Engineer: The target is adenosylcobalamin-dependent ribonucleoside-diphosphate reductase from Bacteroidota.

Target sequence: MDTQHSDKDMKPQQAASTDGANWANGPYARPKVIEDRPDELDCDVVRFQNNRDKWVAFVGLLDGRPYEIFTGLQDDDEGIVLPKTVTKGKIIRQTNADGSHRYDFQFENRRGYKTTVEGLSDKFNPEYWNYAKLISGVLRYGMPIDHVVKLVSSLSLNDDNINTWKNGVVRALKKYLE

Starting antibody Fv: VH: QVQLQESGPGLVKPSETLSLTCTVSGFSIKYEDWHWVRQAPGKGLEWLGVILSKNRAEYNTPFTSRLTISVDTSKNQFSLKLSSVTAADTAVYYCARGQDDYFDHWGQGTLVTVSS VL: EIVLTQSPDFQSVTPKEKVTITCRASQSVDDDVHWYQQKPDQSPKLLIKHASKLDSGIPSRFSGSGSGTDFTLTINSLEAEDAATYYCQQNEGHPITFGQGTKLEIK

Predicted structure:
């Protein structure tokens, strides 16, 4: 028996053993569409803070479900500061002139004019960006959001800033539980 | 790393159509707003218009009847056509990327002279 | 249409002095004024966005202030490389408009 968890023990209810159950028994993987990211995803902007720092999370959505997350400080030098009215936009995968990729955030004003913040990974502190990268990997391969929230909540971290980040990420993702 | 480069004929005869192309690298053109700005010799900057997503264009009032801005996403280019030109249309033409309220990337500019 | 009027049109300045350029809008544009530098035979270069925010890579001797209708670009110790024409620009009202420009020369 598949013991768990590489492990998606999500079986449909069936009267008999099934040959193609989506979750538990088949070659179930997230659909190729999850692995084939479109260049543009809708994005929610979630802000949170502790006593010292203001934080921002960019939650990229595929079909309304969190697919990726980018996090960092709300700071002109070591992060990103957006107008306070910006609560949504798009995350756009771009190709640099040298052929490498980057992820940009874009939002619109009331006229439909756009502002692009280029290179999210380049603007954020690498430590928090790297943690967000791991969470994005989990999201992109389709872990249920309630499981992702439990996973992130269970992290044991010794730094108050990292714990604020952890709690902020949990809060941001809980928004997408029914 | 976003770069813009204007191209097109430097000489156009009066009454004909001025046609320029801006080639963009480092950014996919379909995801941003793209502007044309010109500068007559010895004069200031004049905004001509913008092409937004979904092929929506907005033009400065004096140009609404003569100006067309269009996008070719397969070539990552946007273009300007200005019809019925006169000597008053002689200028350096710049393409620029719009960031909501300002222009953060400009092409090098190309001089277009309207002369017989 | 919103008219931006710059002052002065021209100024000849000694190096190391403070330079102030003003931009007045014919109606309120909140803080949606931006400043550009254009050196001879070059494209405009963004200096200041949203009245007072320095663009990345611009020297700290440049600063901007103002809101509503009256805006100021300040160069706090002019250097020879600052000889250029400076333009203000607004996008609060449509169409987008520029000031007529202020030319700075070094004495």
């Amino acid at each position: 028996m598949d013991t768990q968890h590489s492990d998606k023990d999500m079986k449909p209810q069936q009267a008999a053993s099934t040959d193609g159950a989506n979750w538990a028994n088949g070659p179930y993987a997230r659909p190729k569409v999850i692995e084939d990211r479109p260049d543009e995803l809708d994005c929610d902007v979630v802000r949170f803070q502790n006593n010292r720092d203001k934080w921002v999370a960019f939650v990229g959505l595929l079909d309304g479900r969190p697919y990726e997350i980018f996090t960092g400080l709300q700071d002109d030098d070591e992060g990103i500061v957006l107008p306070k009215t910006v609560t949504k936009g798009k995350i756009i995968r771009q190709t640099n002139a040298d052929g490498s990729h980057r992820y940009d955030f874009q939002f619109e004003n009331r006229r439909g004019y756009k502002t692009t913040v280029e290179g999210l990974s380049d603007k954020f502190n690498p430590e928090y960006w790297n943690y967000a990268k791991l969470i994005s990997g989990v999201l992109r391969y389709g872990m249920p959001i309630d499981h992702v929230v439990k996973l992130v909540s269970s992290l044991s971290l010794n730094d108050d800033n990292i714990n604020t980040w952890k709690n902020g990420v949990v809060r941001a993702l809980k928004k997408y539980l029914e | 790393q976003v770069q813009l480069q204007e191209s097109g004929p430097g000489l156009v005869k009066p009454s004909e159509t001025l046609s320029l192309t801006c080639t963009v690298s480092g950014f996919s053109i379909k995801y941003e707003d793209w502007h044309w700005v010109r500068q007559a010799p010895g004069k200031g900057l004049e905004w001509l218009g913008v092409i937004l997503s979904k092929n929506r264009a907005e033009y400065n009032t004096p140009f609404t009847s003569r100006l067309t801005i269009s996008v070719d996403t397969s070539k990552n280019q946007f273009s300007l056509k200005l019809s019925s030109v006169t000597a008053a249309d002689t200028a350096v033409y710049y393409c620029a990327r719009g960031q909501d309220d300002y222009f953060d990337h400009w092409g090098q500019g190309t001089l277009v002279t309207v002369s017989s | 249409e919103i008219v931006l009027t710059q002052s002065p049109d021209f100024q000849s300045v000694t190096p190391k002095e403070k330079v102030t350029i003003t931009c007045r809008a014919s109606q309120s544009v909140d803080d949606d004024v931006h400043w550009y530098q254009q050196k001879p035979d070059q494209s405009p270069k963004l200096l200041i966005k949203h009245a007072s925010k320095l663009d990345s890579g611009i020297p700290s001797r440049f600063s901007g202030s103002g809101s509503g209708t009256d805006f100021t670009l300040t160069i706090n110790s002019l250097e020879a490389e600052d000889a250029a024409t400076y333009y203000c620009q607004q996008n609060e009202g449509h169409p987008i408009t520029f000031g007529q420009g202020t030319k700075l020369e070094i004495k």

Analyst: All structures and binding effects here are computed rather than measured, and may be mistaken.

Engineer: Numbering sequentially along each chain, what does heavy-chain Q99N with light-chain E92R do?

Analyst: It is predicted to be strongly deleterious. Heavy-chain Gln99, in CDR-H3, rests against target Thr115 and Thr116 and hydrogen-bonds to the latter's backbone. Light-chain Glu92, in CDR-L3, bonds through its backbone to target Arg111. Shorter reach or charge repulsion could hurt, but the variant has no reliable pose.

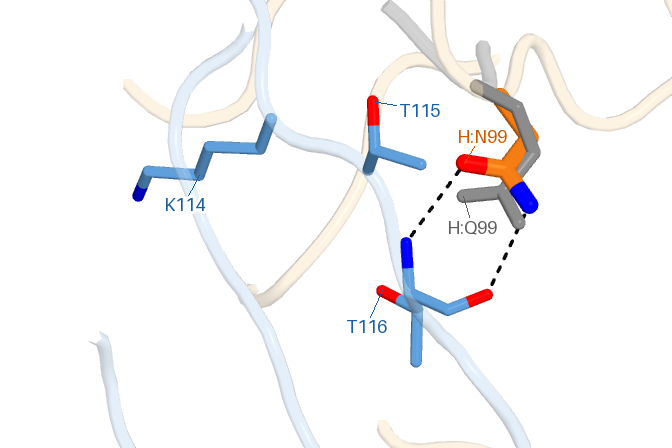
Heavy-chain Q99N near target Lys114, Thr115 and Thr116, with the old side chain gray, the new orange and target residues blue. Each close-up shows one of several predicted models, with close polar atoms joined by dashes; some don't hold up in repeat predictions, and the text doesn't count them.

Engineer: What about heavy-chain F27E?

Analyst: The prediction is deleterious. Phe27, in CDR-H1, lies against target Gln94 and Thr116. Glutamate's placement is uncertain, but a charged group probably replaces that ring poorly.

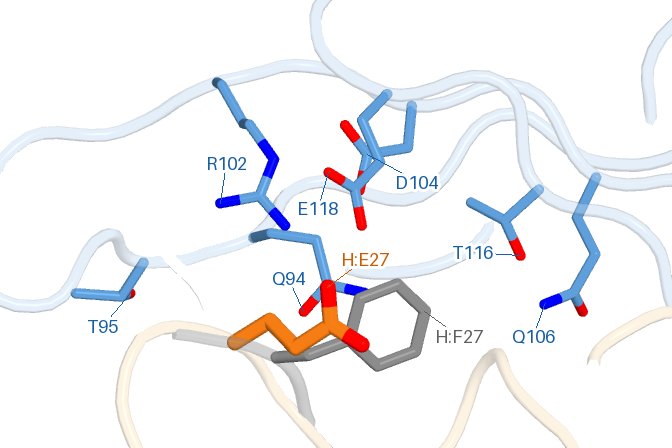
Heavy-chain F27E, overlaid on the earlier pose, near target Gln94 and Thr116.

Engineer: And heavy-chain L52Y?

Analyst: This is predicted to be strongly deleterious. Leu52, in CDR-H2, packs against target Tyr113. A larger ring with a hydroxyl may fit badly, though there is no dependable structure to show it.

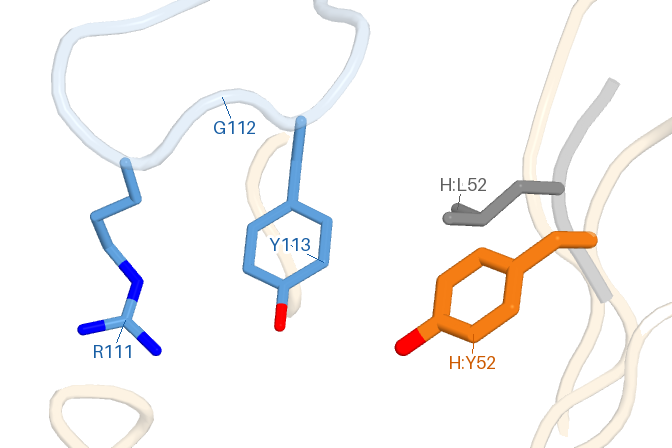
Heavy-chain L52Y beside target Arg111, Gly112 and Tyr113.

Engineer: How does heavy-chain L52T/Q99Y fare?

Analyst: A strongly deleterious effect is predicted. It replaces side chains that pack against target Tyr113, Thr115 and Thr116. The resulting pose is uncertain, and either mutation could be responsible.

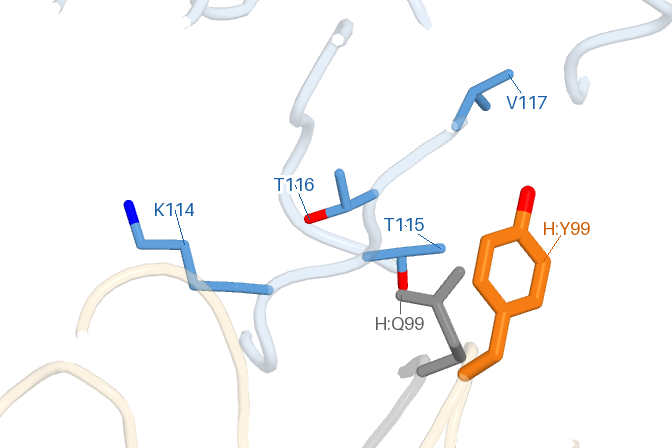
Heavy-chain Q99Y alongside target Lys114 through Val117.

Engineer: What happens with heavy-chain G98Y/Q99Y?

Analyst: It is predicted to be deleterious. Gly98 only grazes target Lys114, while its neighbor Gln99 bonds to the target backbone. Two rings might crowd or reshape CDR-H3, but neither can be placed confidently.

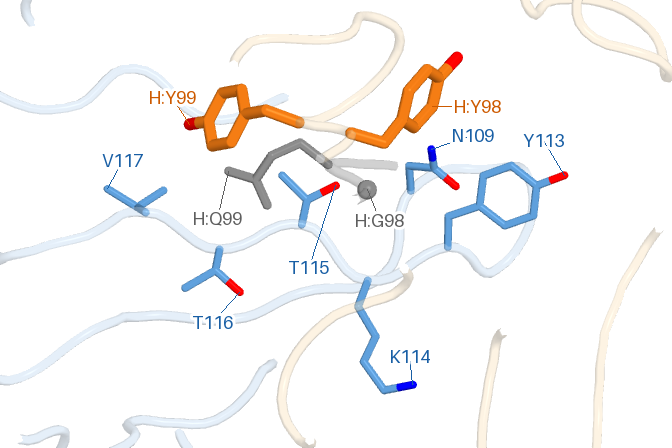
Heavy-chain G98Y/Q99Y near target Asn109 and Tyr113 through Val117.

Engineer: And heavy-chain D100Y with light-chain E92S?

Analyst: That pair is also predicted to be deleterious. Heavy-chain Asp100 hydrogen-bonds to target Asn109 and pairs backbone to backbone with target Lys114. Without a trustworthy pose, the fate of those bonds, and of the light-chain bond to target Arg111, is unknown.

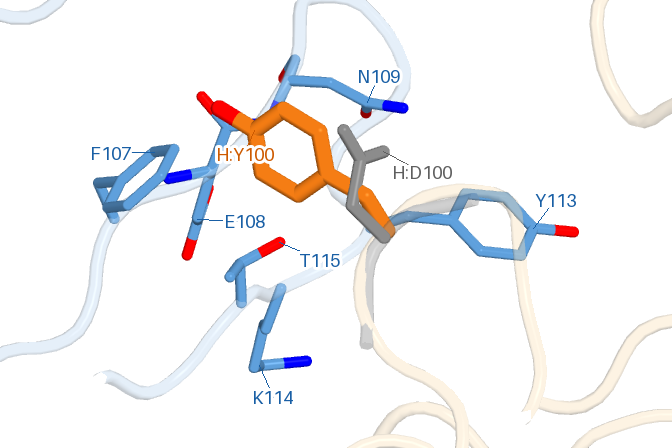
Heavy-chain D100Y near target Asn109, Tyr113 and Lys114.

Engineer: What does heavy-chain D100R/F103L do?

Analyst: It is predicted to be beneficial and replaces the starting sequence as the working design. Arg100 keeps the backbone pairing and trades the side-chain hydrogen bond for packing against target Asn109 and Tyr113. Heavy-chain Phe27, Val50 and Leu52 gain packing against target Arg102, Tyr113 and Gly112, respectively. CDR-H3 position 103 has no steady target contact before or after, but could act indirectly, so the credit stays with the pair.

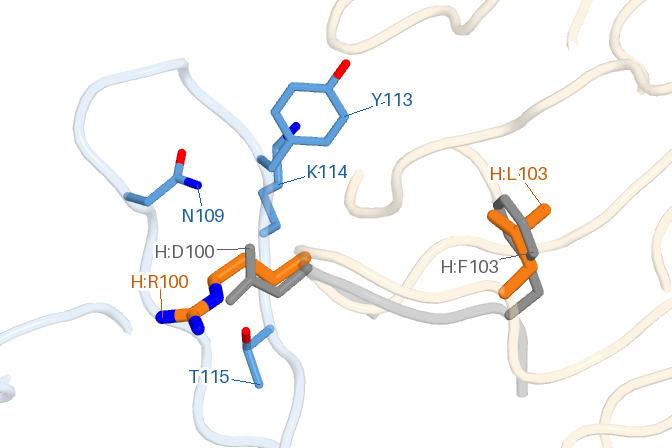
Heavy-chain D100R/F103L with target Asn109, Tyr113 and Lys114.

Engineer: What about heavy-chain E32L?

Analyst: This step is predicted to be strongly beneficial and is carried forward. Glu32, in CDR-H1, hydrogen-bonds to target Thr116, whereas leucine packs along target Lys114, Thr115 and Thr116. Those polar residues also offer carbon surfaces, which leucine plausibly covers without the cost of burying a charge. Heavy-chain Tyr31 gains hydrogen bonds to target Glu40 and Thr116, although some packing against target Arg102, Gly112 and Tyr113 is lost.

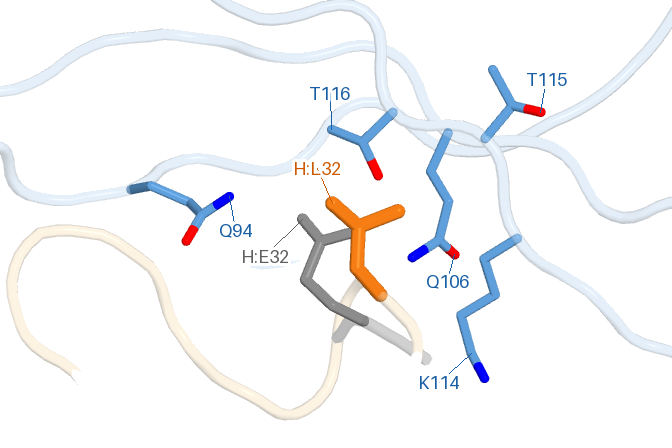
Heavy-chain E32L beside target Lys114, Thr115 and Thr116.

Engineer: And heavy-chain L32P?

Analyst: Proline is predicted to be strongly deleterious. No reliable pose emerges, but it likely sacrifices leucine's packing and constrains the loop backbone.

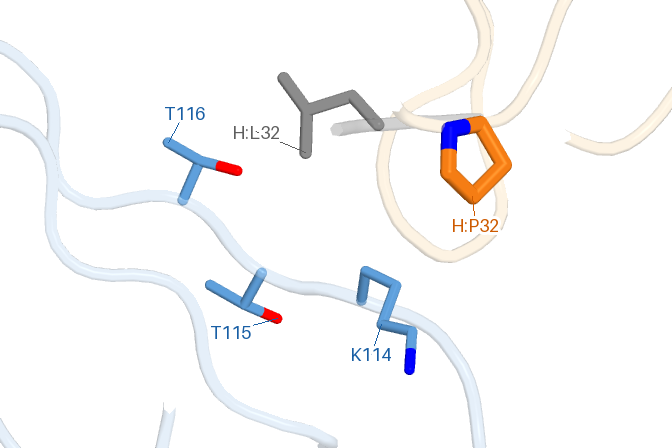
Heavy-chain L32P with target Lys114, Thr115 and Thr116.

Engineer: How does heavy-chain L32Y/Q99N compare?

Analyst: The prediction is deleterious. Tyr32 hydrogen-bonds to target Glu118 but packs only against target Thr116. Asn99 keeps the bond to the target backbone without glutamine's packing. Heavy-chain Phe27 and Ser28 lose contacts too, suggesting that the new bond cannot offset a looser fit.

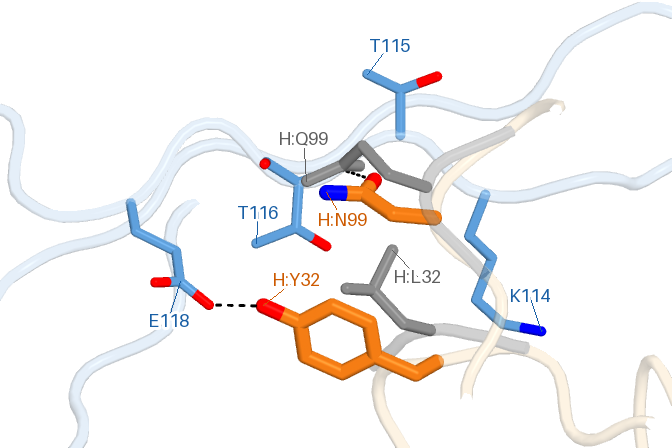
Heavy-chain L32Y/Q99N near target Thr115, Thr116 and Glu118.

Engineer: What if heavy-chain L32Y comes with light-chain N91S?

Analyst: That too is predicted to be deleterious. Tyrosine makes the same trade, with the same CDR-H1 losses. Light-chain Ser91 drops asparagine's bonds to target Arg111, although heavy-chain Glu58 and light-chain His94 now engage that arginine. Tyrosine is the shared suspect, but neither step isolates it.

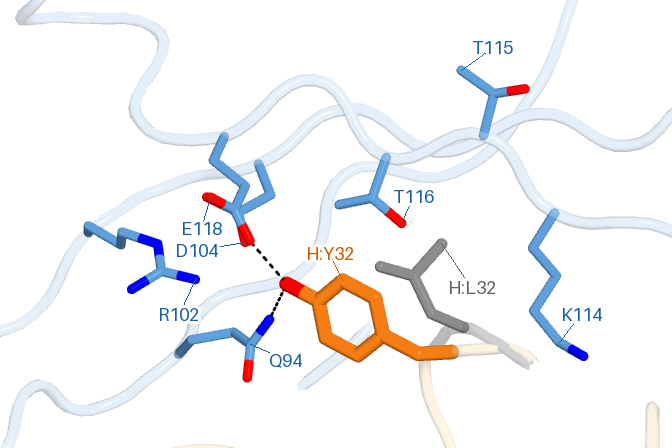
Heavy-chain L32Y near target Gln94, Thr116 and Glu118.

Engineer: What does heavy-chain R97S do?

Analyst: A strongly deleterious effect is predicted. Arg97, in CDR-H3, forms a salt bridge with target Glu118. The variant's pose is uncertain, but short, uncharged serine cannot make that bridge, which probably matters.

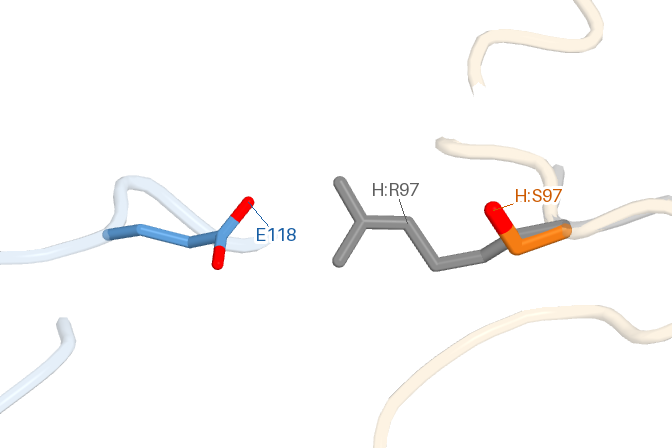
Heavy-chain R97S, overlaid on the earlier pose, with target Glu118.

Engineer: And heavy-chain D33Y with light-chain E92W?

Analyst: Together they are predicted to be strongly deleterious. Heavy-chain Asp33, in CDR-H1, packs against target Tyr113 and Lys114, bonding to that lysine's backbone and pairing with its charge. Bulk here or beside target Arg111 may be disruptive, though no convincing pose settles which.

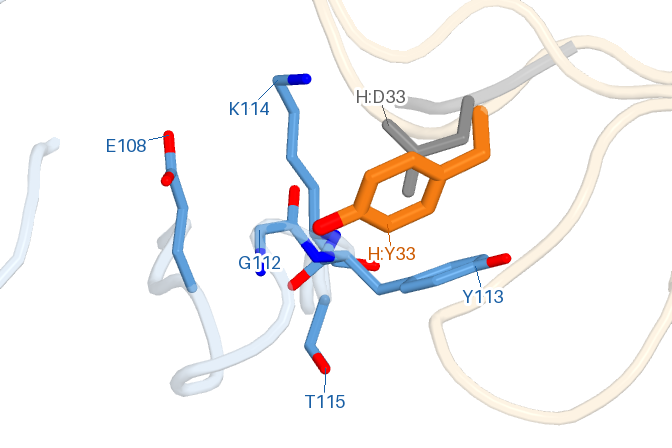
Heavy-chain D33Y, overlaid on the earlier pose, near target Tyr113 and Lys114.

Engineer: What about heavy-chain D33N/R100N?

Analyst: This is predicted to be beneficial, and both mutations join the working design. Asn33 gives up the salt bridge but keeps the packing and the bond to target Lys114's backbone. Asn100 retains its backbone pairing and restores a hydrogen bond to target Asn109. Heavy-chain Lys30 adds a backbone bond to target Lys114, and heavy-chain Glu58 gains packing against target Tyr113. Shape and hydrogen bonding may matter more than charge here, though the two effects cannot be separated.

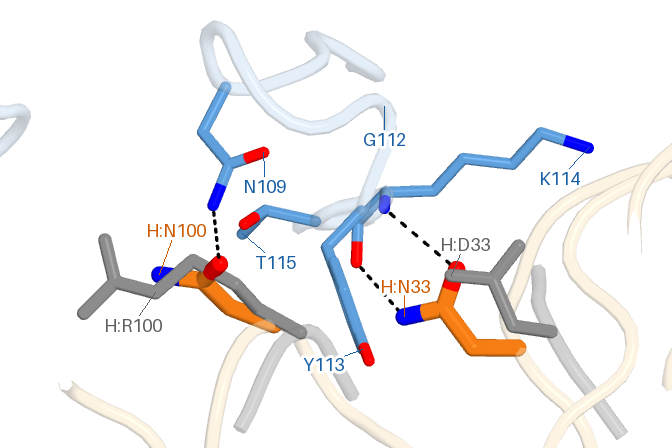
Heavy-chain D33N/R100N beside target Asn109, Tyr113 and Lys114.

Engineer: How does heavy-chain Q99L fare?

Analyst: Leucine is predicted to be deleterious here. It only brushes target Lys114 through Thr116 and cannot make glutamine's hydrogen bond to the target backbone. This position seems to need both reach and a polar tip.

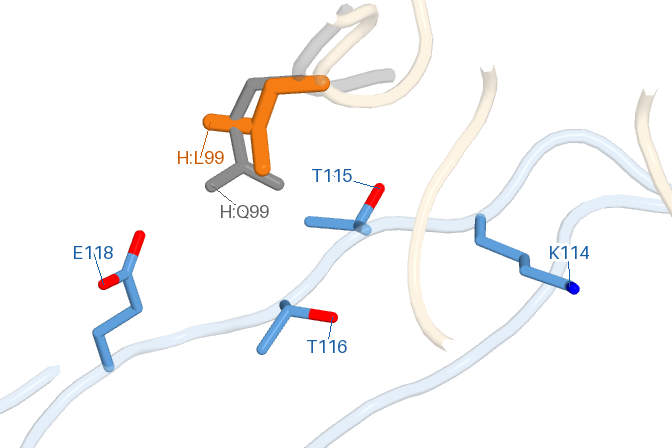
Heavy-chain Q99L near target Lys114, Thr115 and Thr116.

Engineer: And heavy-chain F27H/L52F?

Analyst: The pair is predicted to be deleterious. His27 packs against and hydrogen-bonds to target Gln94 but loses packing against target Thr116 and Glu118. Phe52 keeps leucine's contacts. Despite new backbone bonds elsewhere in CDR-H1, heavy-chain Tyr31 loses its own, and heavy-chain Val50 no longer packs against target Tyr113. Either mutation could cause these shifts.

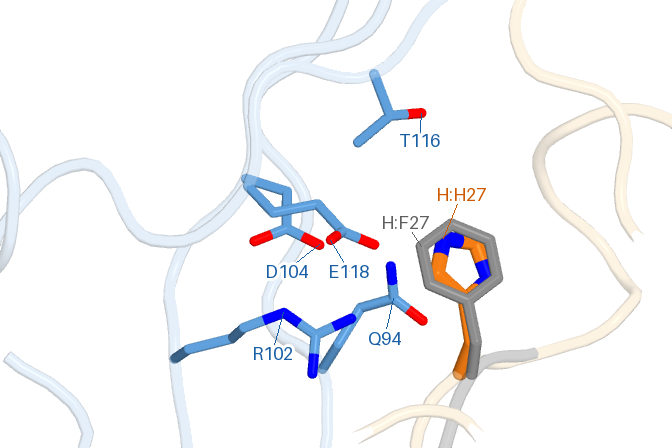
Heavy-chain F27H near target Gln94, Thr116 and Glu118.

Engineer: What does light-chain N91Y do?

Analyst: It is predicted to be neutral, so the working design keeps asparagine. Tyrosine exchanges the bonds to target Arg111 for packing and a hydrogen bond with target Tyr113. Heavy-chain contacts shift too, and the gains and losses appear to balance.

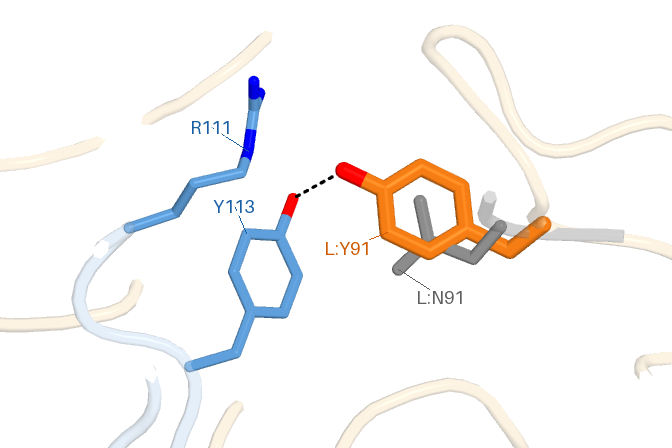
Light-chain N91Y with target Arg111 and Tyr113.

Engineer: Which design ranks highest overall?

Analyst: The one with heavy-chain E32L/D33N/D100N/F103L. Relative to the start, that combination is predicted to be strongly beneficial, and its interface is confidently modelled.

Its sequence: VH: QVQLQESGPGLVKPSETLSLTCTVSGFSIKYLNWHWVRQAPGKGLEWLGVILSKNRAEYNTPFTSRLTISVDTSKNQFSLKLSSVTAADTAVYYCARGQNDYLDHWGQGTLVTVSS VL: EIVLTQSPDFQSVTPKEKVTITCRASQSVDDDVHWYQQKPDQSPKLLIKHASKLDSGIPSRFSGSGSGTDFTLTINSLEAEDAATYYCQQNEGHPITFGQGTKLEIK

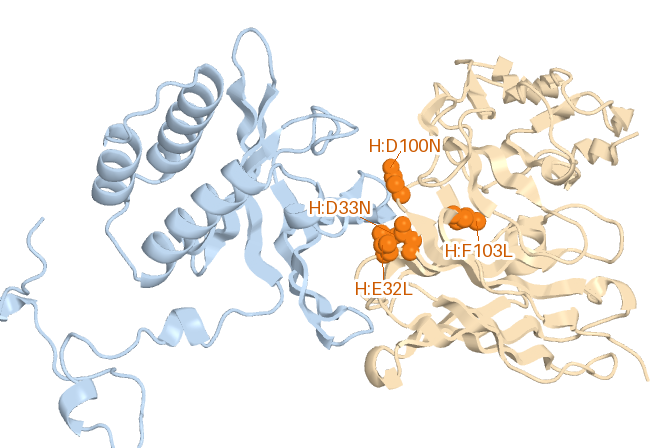
The whole final complex, with the target pale blue, the binder pale orange and side chains differing from the start as orange spheres.

Engineer: What does this target want from a binder?

Analyst: The predictions favor close packing and backbone hydrogen bonds along the target strand around Tyr113 to Thr116, mostly from the heavy chain. On that chain, the clearest preferences are aliphatic leucine at 32, aromatic phenylalanine at 27, positively charged arginine at 97 facing target Glu118, and glutamine's long amide at 99. They also favor leucine at 52 and small neutral amides at 33 and 100, the latter two judged together. Heavy-chain Tyr31 contributes broad contact but is never varied, while light-chain 91 accepts either asparagine or tyrosine.

The predictions disfavor heavy-chain proline at 32, glutamate at 27 or 32, tyrosine at 52, and loss of the salt bridge at 97. Tyrosines at heavy-chain 32, 33 and 98 to 100 also look unfavorable, though that evidence comes only from paired mutations.